Engineer: The target is human Elongator complex protein 6 (ELP6): MFVELNNLLNTTPDRAEQGKLTLLCDAKTDGSFLVHHFLSFYLKANCKVCFVALIQSFSHYSIVGQKLGVSLTMARERGQLVFLEGLKSAVDVVFQAQKEPHPLQFLREANAGNLKPLFEFVREALKPVDSGEARWTYPVLLVDDLSVLLSLGMGAVAVLDFIHYCRATVCWELKGNMVVLVHDSGDAEDEENDILLNGLSHQSHLILRAEGLATGFCRDVHGQLRILWRRPSQPAVHRDQSFTYQYKIQDKSVSFFAKGMSPAVL

The starting nanobody, numbered sequentially along its chain, is: QVQLVESGGGLVQAGGSLRLSCAASGRTFSRYAMAWFRRAPGKEREFVAAISRSGGTTFYTDSVKGRFTISRDHAKNTVSLQMNSLRPEDTAVYYCAADTSGFYLVEPDEYDYWGQGTRVTVSA

In silico complex, binder last:
């Protein structure tokens, strides 16, 4: 986890709020460092984690996790982490000789648009243990990333329905947390992307938006992070708060600077 | 970066209708989520309605749902607010606003660009 990001969010693994949806998004840059941050954060918080990885491999997250002080292999082995590796299994799911139920069966043409099996997988992965002690602090769902579902032909409404069901189960019923990544195409003609982003923003308690810089001359600054705190249950009464920082990604850390305080490099 | 100019305000009787228009400058119009806010005498600005960059998603404050309709026209660089079944409590100065983040926001200080406002008066 990135300590400077925890400082900006005024949080630590032992005092994180529960029942919250966090939206991660990026525009003209790669915001995936935010996914790695929250994955390591919740593992260090002793949470039960269900991670839906729709593009990247377990090895990819494991390599980065080691740099951030977590062993994904150990977390999975001890039952803390349930990892669904999307596209690694895509050939097997699509060409399975017997069409047995699968969480990713929406990859089959006959099942396009049906995300119920994925929701059932998430619910099963995070359900309380009937006869065990409370071993985990709370359940957490991470999804990297929902834009893949749009690229595979899902409608934004179907993806929003999936998230609504997950939020009702994970956040409301189980008092857990959710973190989802969506790529912002920045294209007004991409209506499904725009509908998805805005639909999720209304459900979110926290939005982290990573953006590429307008100039190409700040080589020591990799992007801008906008942090938006929301009160979705009381939007008309409470003041949303927005903060903006420039950032530089390093091998094991991310540095943040107040706007106008960043290093200027020619 | 963008200039916003509202029009269409005026005096109307309760139960009447009025259509506000907001003209936006430049080709960057398609990059903004757009909103209408209003300020009644002696009150702070309050959110009325918003429309996404694509126009595919719209949002309304509870007191105007079913009466007001926000729309946008990318070819004309305009955002409109159709106000039906007007009530005296709808009396306010109406402002058009643009957001650079692309998200719908309800707080006025989260918006980067504002019009000058157009006055709507609803008589009993």
């Amino acid at each position: 986890m990135f300590v400077e990001l925890n400082n900006l969010l005024n949080t630590t693994p032992d005092r994180a709020e529960q029942g919250k949806l966090t939206l991660l998004c990026d525009a003209k840059t790669d915001g995936s460092f935010l996914v790695h941050h929250f994955l390591s954060f919740y593992l260090k918080a002793n949470c039960k984690v269900c991670f839906v990885a729709l593009i990247q491999s377990f090895s990819h997250y494991s390599i980065v996790g080691q740099k951030l002080g977590v062993s994904l292999t150990m977390a999975r082995e001890r039952g803390q982490l349930v990892f669904l590796e999307g596209l690694k299994s895509a050939v097997d799911v699509v060409f399975q000789a017997q069409k047995e139920p699968h969480p990713l069966q929406f990859l089959r043409e006959a099942n396009a648009g049906n995300l119920k099996p994925l929701f059932e997988f998430v619910r099963e992965a995070l359900k309380p243990v009937d006869s065990g002690e409370a071993r985990w602090t709370y359940p957490v769902l991470l999804v990297d990333d929902l834009s893949v579902l749009l690229s595979l032909g899902m409608g934004a409404v179907a993806v929003l329905d999936f998230i609504h069901y997950c939020r009702a189960t994970v956040c409301w019923e189980l008092k857990g947390n959710m973190v989802v990544l969506v790529h912002d195409s920045g294209d007004a003609e991409d209506e499904e992307n725009d509908i998805l982003l805005n639909g999720l923003s209304h459900q979110s308690h926290l939005i982290l938006r990573a953006e590429g810089l307008a100039t190409g001359f700040c080589r020591d600054v990799h992007g801008q992070l906008r942090i938006l705190w929301r009160r979705p249950s009381q939007p008309a009464v409470h003041r949303d708060q927005s903060f903006t920082y420039q950032y530089k990604i390093q091998d094991k850390s991310v540095s943040f600077f107040a706007k106008g305080m960043s290093p200027a490099v020619l | 970066q963008v200039q916003l100019v509202e029009s269409g305000g005026g005096l109307v009787q309760a139960g009447g209708s009025l259509r506000l228009s907001c003209a936006a400058s430049g080709r960057t119009f398609s990059r903004y989520a757009m909103a209408w806010f209003r300020r009644a005498p002696g009150k702070e600005r309050e959110f009325v309605a918003a429309i996404s960059r694509s126009g595919g998603t719209t949002f309304y404050t509870d007191s105007v749902k079913g009466r007001f309709t926000i729309s946008r026209d990318h070819a004309k660089n305009t955002v409109s607010l159709q106000m039906n079944s007007l009530r005296p409590e709808d009396t306010a100065v109406y402002y058009c606003a643009a957001d650079t983040s692309g998200f719908y926001l309800v707080e006025p200080d989260e918006y980067d660009y504002w019009g000058q406002g157009t006055r709507v008066t609803v008589s009993a």

Analyst: All structures and binding outcomes here are computed, not measured.

Engineer: What is the verdict on the binder edit Leu105Met, in CDR3?

Analyst: Neutral; predicted binding stays equally poor. Neither the starting design nor this hydrophobic swap yields a reliable pose, so the start stands.

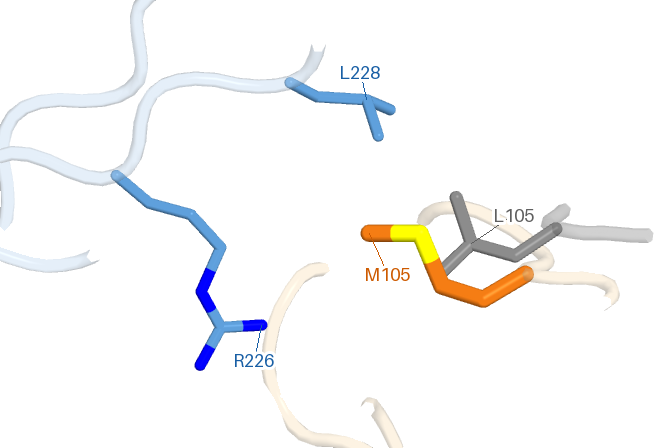
Leu105Met near target Arg226 and Leu228, with the old side chain gray, the new one orange and target residues blue. Only one of the repeated predictions is pictured each time, with dashes for its possible hydrogen bonds; the text goes by what most predictions agree on, which may be fewer bonds.

Engineer: Does Ser52Thr + Thr57Ser + Leu105Ile retain less affinity than the start?

Analyst: No, its predicted affinity is just as poor. These conservative CDR2 and CDR3 edits leave the binder's placement uncertain, and none is kept.

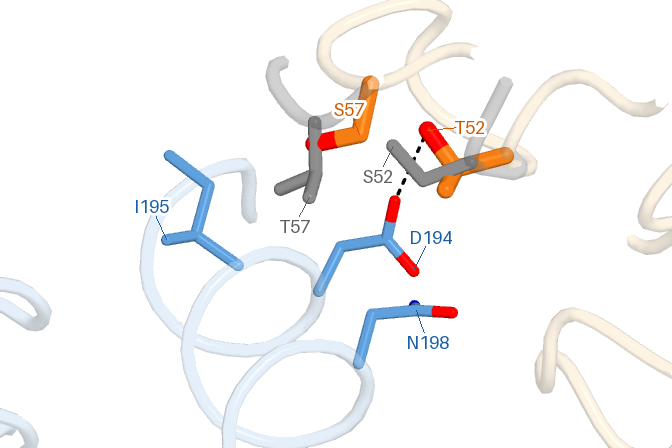
Ser52Thr and Thr57Ser, with target Asp194, Ile195 and Asn198.

Engineer: Can Arg31Ser + Gly56Asp + Thr57Tyr out-bind the start?

Analyst: No, it ties in the predictions. Removing a positive charge from CDR1 while adding an acid and a ring to CDR2 produces no trustworthy interface.

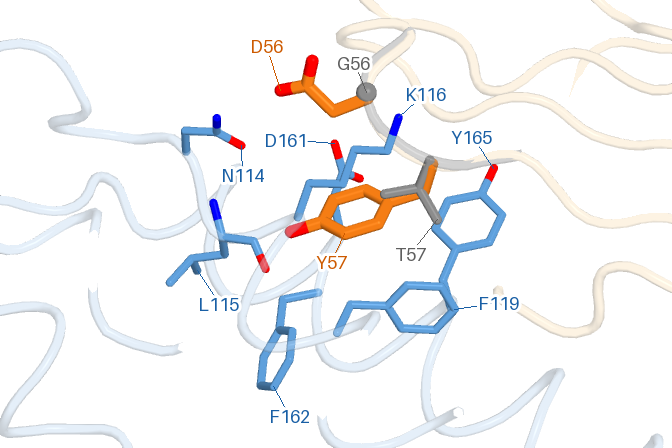
Thr57Tyr and Gly56Asp, with target Lys116, Phe119 and Tyr165, the old binder overlaid on the new pose.

Engineer: How does Thr57Ser + Asp99Ser + Thr100Pro fare?

Analyst: It is predicted to fare as poorly as the start. Proline restricts the backbone, but this CDR3 still finds no convincing fit.

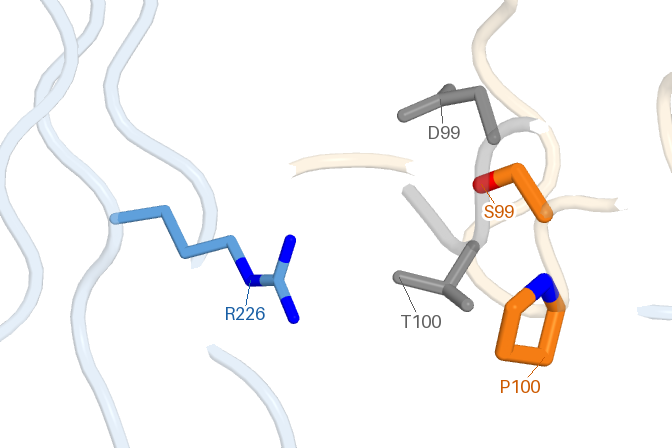
Thr100Pro and Asp99Ser, with target Arg226.

Engineer: Following Ser30Arg + Thr57Tyr + Thr100Arg + Glu107Ser, how does the binder compare?

Analyst: It is predicted to bind better and becomes the best design so far. A credible pose emerges: binder Arg30 in CDR1 forms a salt bridge with target Glu189, Tyr57 rests against target Asn198 and Gly199, and Ser107 meets target Asp240. Binder Arg100 has no consistent partner. Removing an acid near that aspartate may relieve repulsion, though no edit is isolated.

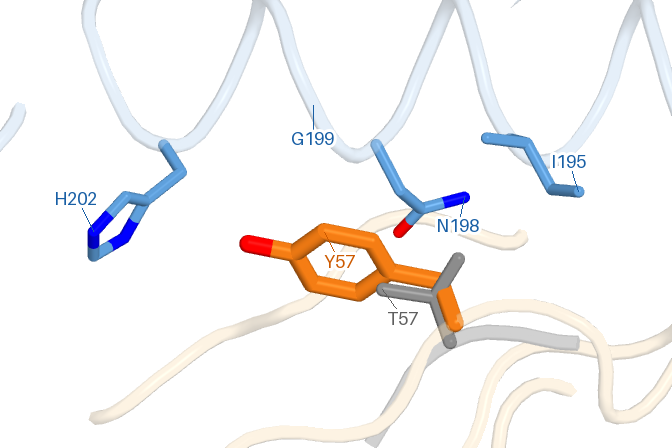
Thr57Tyr, with target Ile195, Asn198, Gly199 and His202.

Engineer: Is Arg30Ser + Arg100Thr + Ser101Thr + Val106Thr a gain or a loss?

Analyst: A predicted gain, and all four edits carry forward, two of them restoring starting residues. Position 30 gives up its salt bridge. In CDR3, however, Thr101 packs against target Arg209 and Arg226, which serine only grazed, and makes a backbone hydrogen bond to the former. Thr106 touches target Pro235 and hydrogen-bonds to target Asp240, which valine only brushed. Threonine offers valine's branched shape with a hydroxyl, which plausibly suits this polar patch.

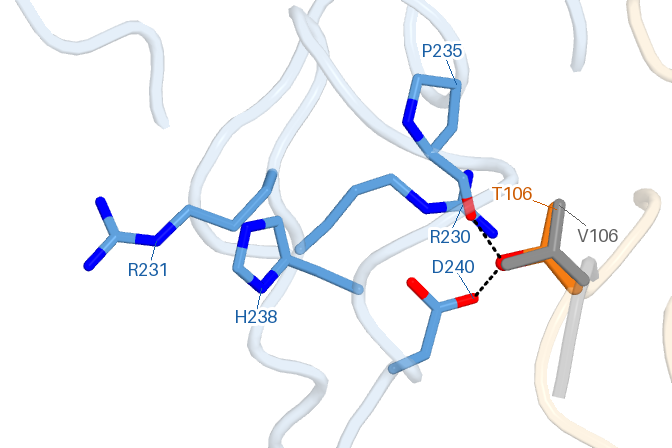
Val106Thr, with target Arg230, Pro235 and Asp240.

Engineer: What verdict would you give Thr101Ser + Asp109Glu?

Analyst: Neutral; modelled binding is about flat, so neither is kept. The longer Glu109 in CDR3 turns a glancing contact with target Arg239 into a salt bridge. But Ser101 loses threonine's packing, and binder Tyr104 loses hydrogen bonds to target Asn198 and His202. The gains and losses may cancel.

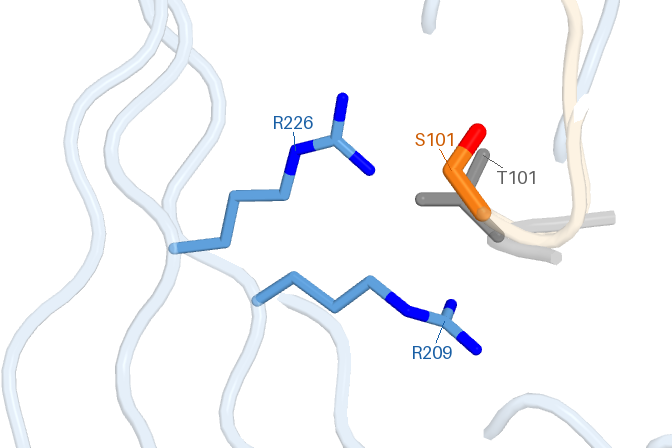
Thr101Ser, with target Arg209 and Arg226.

Engineer: Does Phe59His + Phe103Tyr retain less affinity than the best design so far?

Analyst: Yes, far less by prediction, and the pose becomes unreliable. Binder Phe59 in CDR2 had packed against target His202 and Pro235, and Phe103 in CDR3 against target Asn198, Ser201 and Ile207. More polar rings may suit those surfaces poorly, but this variant cannot separate the two edits.

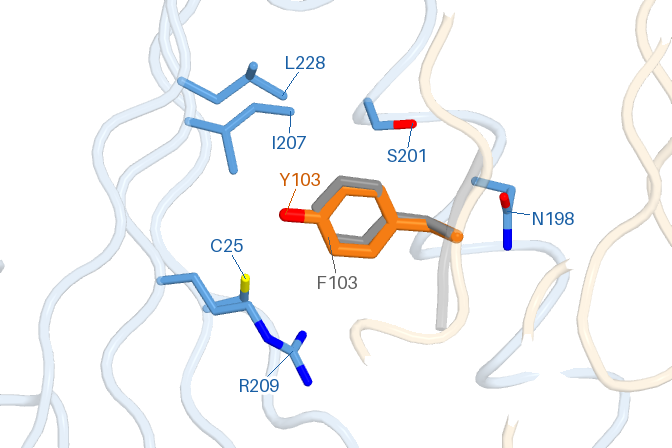
Phe103Tyr, with target Asn198, Ser201, Ile207 and Leu228.

Engineer: Can Thr101Ser + Tyr104Trp out-bind the best design so far?

Analyst: No, it is predicted to fall short. Trp104 in CDR3 still lies against target His202, but lacks tyrosine's hydrogen bond to it and the backbone bond to target Arg230. Binder Ser101 again sheds packing. Either edit could be responsible.

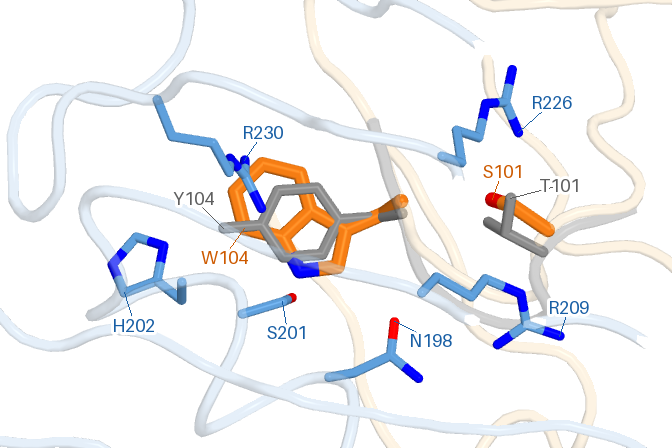
Tyr104Trp and Thr101Ser, with target His202, Arg209 and Arg230.

Engineer: How does Tyr57Leu + Thr101Arg + Thr106Ile fare?

Analyst: Far worse in the predictions, with no dependable pose. Leu57 removes the ring that lay on the target's helix, Arg101 brings positive charge to a position beside target Arg209 and Arg226, and Ile106 has no hydroxyl to offer target Asp240. Each is a plausible cause.

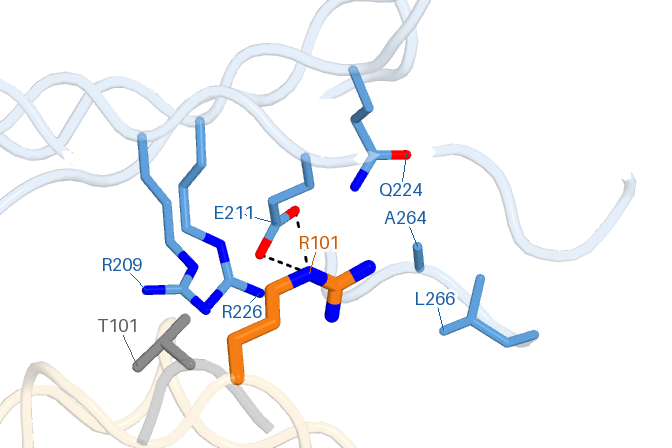
Thr101Arg, with target Arg209, Glu211 and Arg226.

Engineer: Following Arg27Phe + Ala33Val + Leu105Met, how does binding compare?

Analyst: It is predicted to be far better, making this the best design so far. The contacts don't explain why. Positions 27 and 33 in CDR1 have no lasting target contact before or after, and Met105, like leucine, only skims target Arg226, Arg230 and Asp240. Elsewhere, binder Tyr104 gains packing against target Arg230, while binder Arg53 nears the like-charged target Arg209. An effect on loop shape is possible.

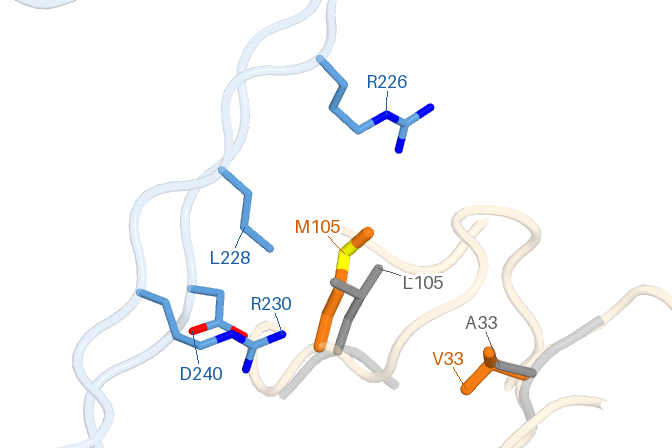
Leu105Met and Ala33Val, with target Arg226, Leu228, Arg230 and Asp240.

Engineer: Is Ser30Arg + Phe103Tyr a gain or a loss?

Analyst: Seemingly neither; it is a predicted wash and is not kept. Where binder Ser30 only brushed target Ala188, arginine packs against it and regains the salt bridge to target Glu189. Tyr103 adds contacts with target Leu197 and Arg209, but binder Glu44 loses its salt bridge to target Arg239.

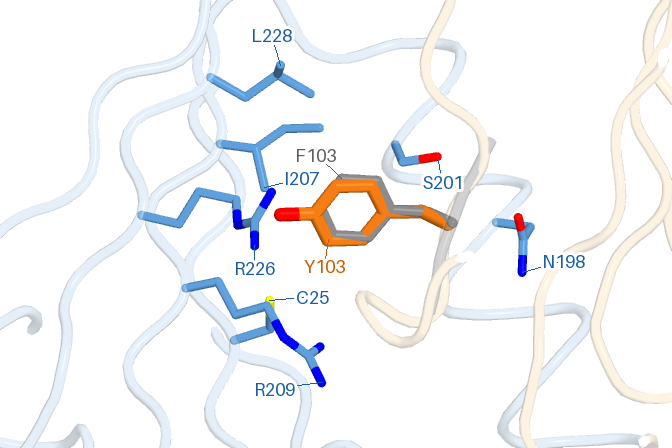
Phe103Tyr, with target Ser201, Ile207, Arg209 and Leu228.

Engineer: What is the verdict on Lys65Glu + Thr100Tyr + Thr101Ser?

Analyst: Unfavourable; predicted binding drops sharply, and the binder has no reliable placement. Neither framework Lys65 nor CDR3 Thr100 had a steady partner, whereas Thr101 engaged target Arg209 and Arg226. Earlier Thr101Ser variants kept their pose, so the other edits probably contribute, perhaps indirectly.

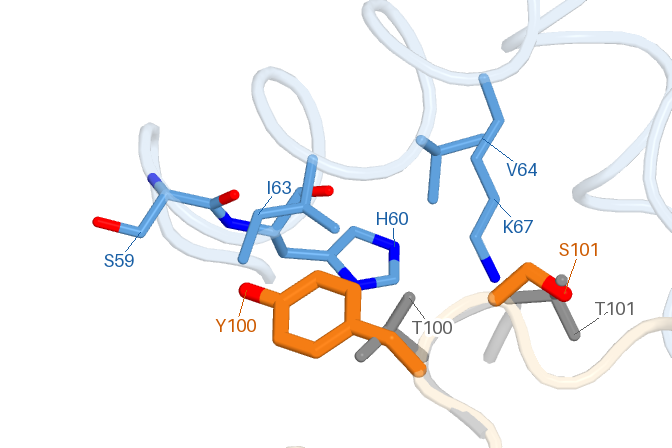
Thr101Ser and Thr100Tyr, with target His60, Ile63 and Lys67, the old binder overlaid on the new pose.

Engineer: Does Glu110Asp retain less affinity than the best design so far?

Analyst: Yes, it is expected to retain less. Glu110 in CDR3 packs against target Ser242 and hydrogen-bonds to both its side chain and its backbone. Aspartate keeps only the side-chain bond and sits near the like-charged target Asp240, and binder Glu44 loses its salt bridge. Since the charge is unchanged, reach seems to matter.

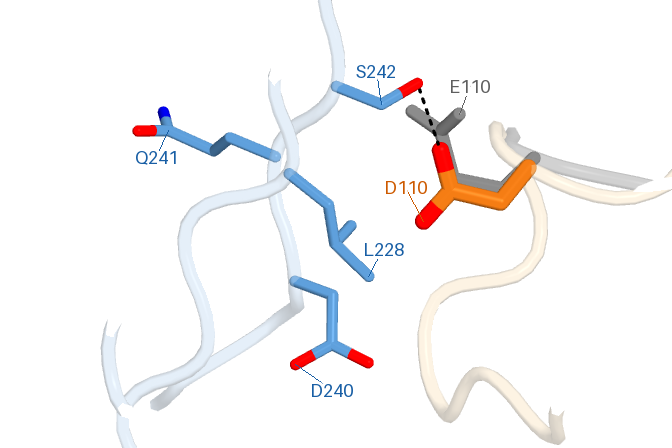
Glu110Asp, with target Asp240, Gln241 and Ser242.

Engineer: Can Phe103Tyr alone out-bind the best design so far?

Analyst: No, it falls far short in the predictions. Tyrosine gains target Leu197, Asn198 and Arg209 but loses target Leu228, while binder Thr101 shifts its packing from target Arg226 to Arg209. The hydroxyl may be costly to bury in this partly hydrophobic site. The same edit tied when paired with Ser30Arg, suggesting that the arginine compensated there.

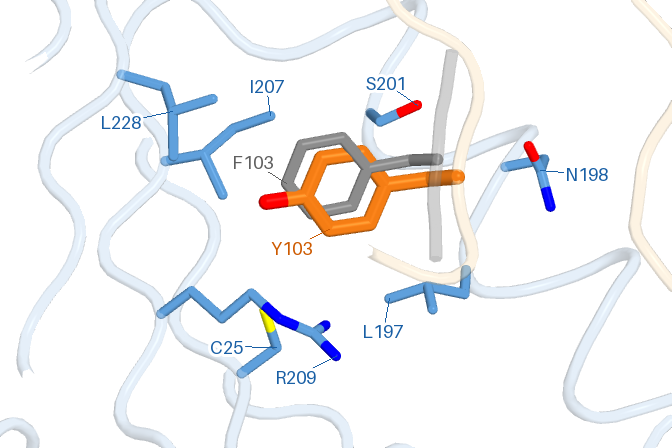
Phe103Tyr, with target Leu197, Ile207, Arg209 and Leu228.

Engineer: Which design is best overall?

Analyst: The one carrying Arg27Phe + Ala33Val + Thr57Tyr + Ser101Thr + Leu105Met + Val106Thr + Glu107Ser. It is predicted to bind far better than the start, with moderate confidence in its interface: QVQLVESGGGLVQAGGSLRLSCAASGFTFSRYVMAWFRRAPGKEREFVAAISRSGGYTFYTDSVKGRFTISRDHAKNTVSLQMNSLRPEDTAVYYCAADTTGFYMTSPDEYDYWGQGTRVTVSA

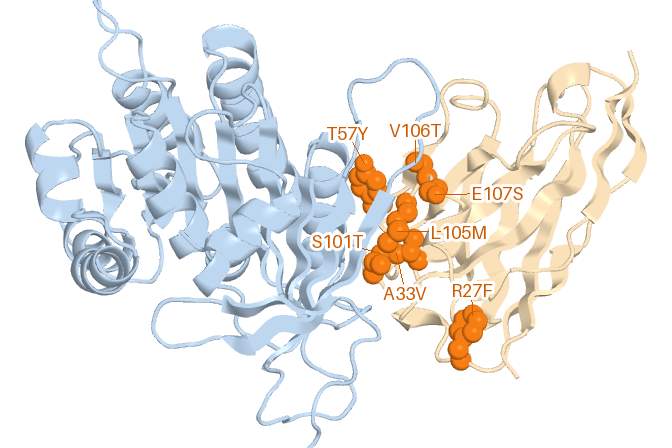
The final complex, with the target pale blue, the binder pale orange and side chains that differ from the start as orange spheres.

Engineer: What does this target want from a binder?

Analyst: The predictions favor aromatic residues along the target's Asn198 to His202 helix: binder Tyr57, Phe59, Tyr104 and Phe103, the last also reaching target Ile207 and Leu228. In CDR2, Ser52, Arg53 and Ser54 supply polar partners for target Asp194.

In CDR3 they favor small hydroxyl-bearing side chains, with Thr101 by target Arg209 and Arg226, and Thr106 and Ser107 by target Asp240. Long acids complete the interface, Glu110 reaching target Ser242 and framework Glu44 pairing with target Arg239. Binder Phe27, Val33 and Met105 are favored as a group, for unclear reasons.

The clearest things to avoid are shortening binder Glu110 and adding a hydroxyl to Phe103 on its own. Less certainly, since they came with other edits, the predictions also disfavor binder Leu57, His59, Tyr100, Arg101, Trp104 and Ile106.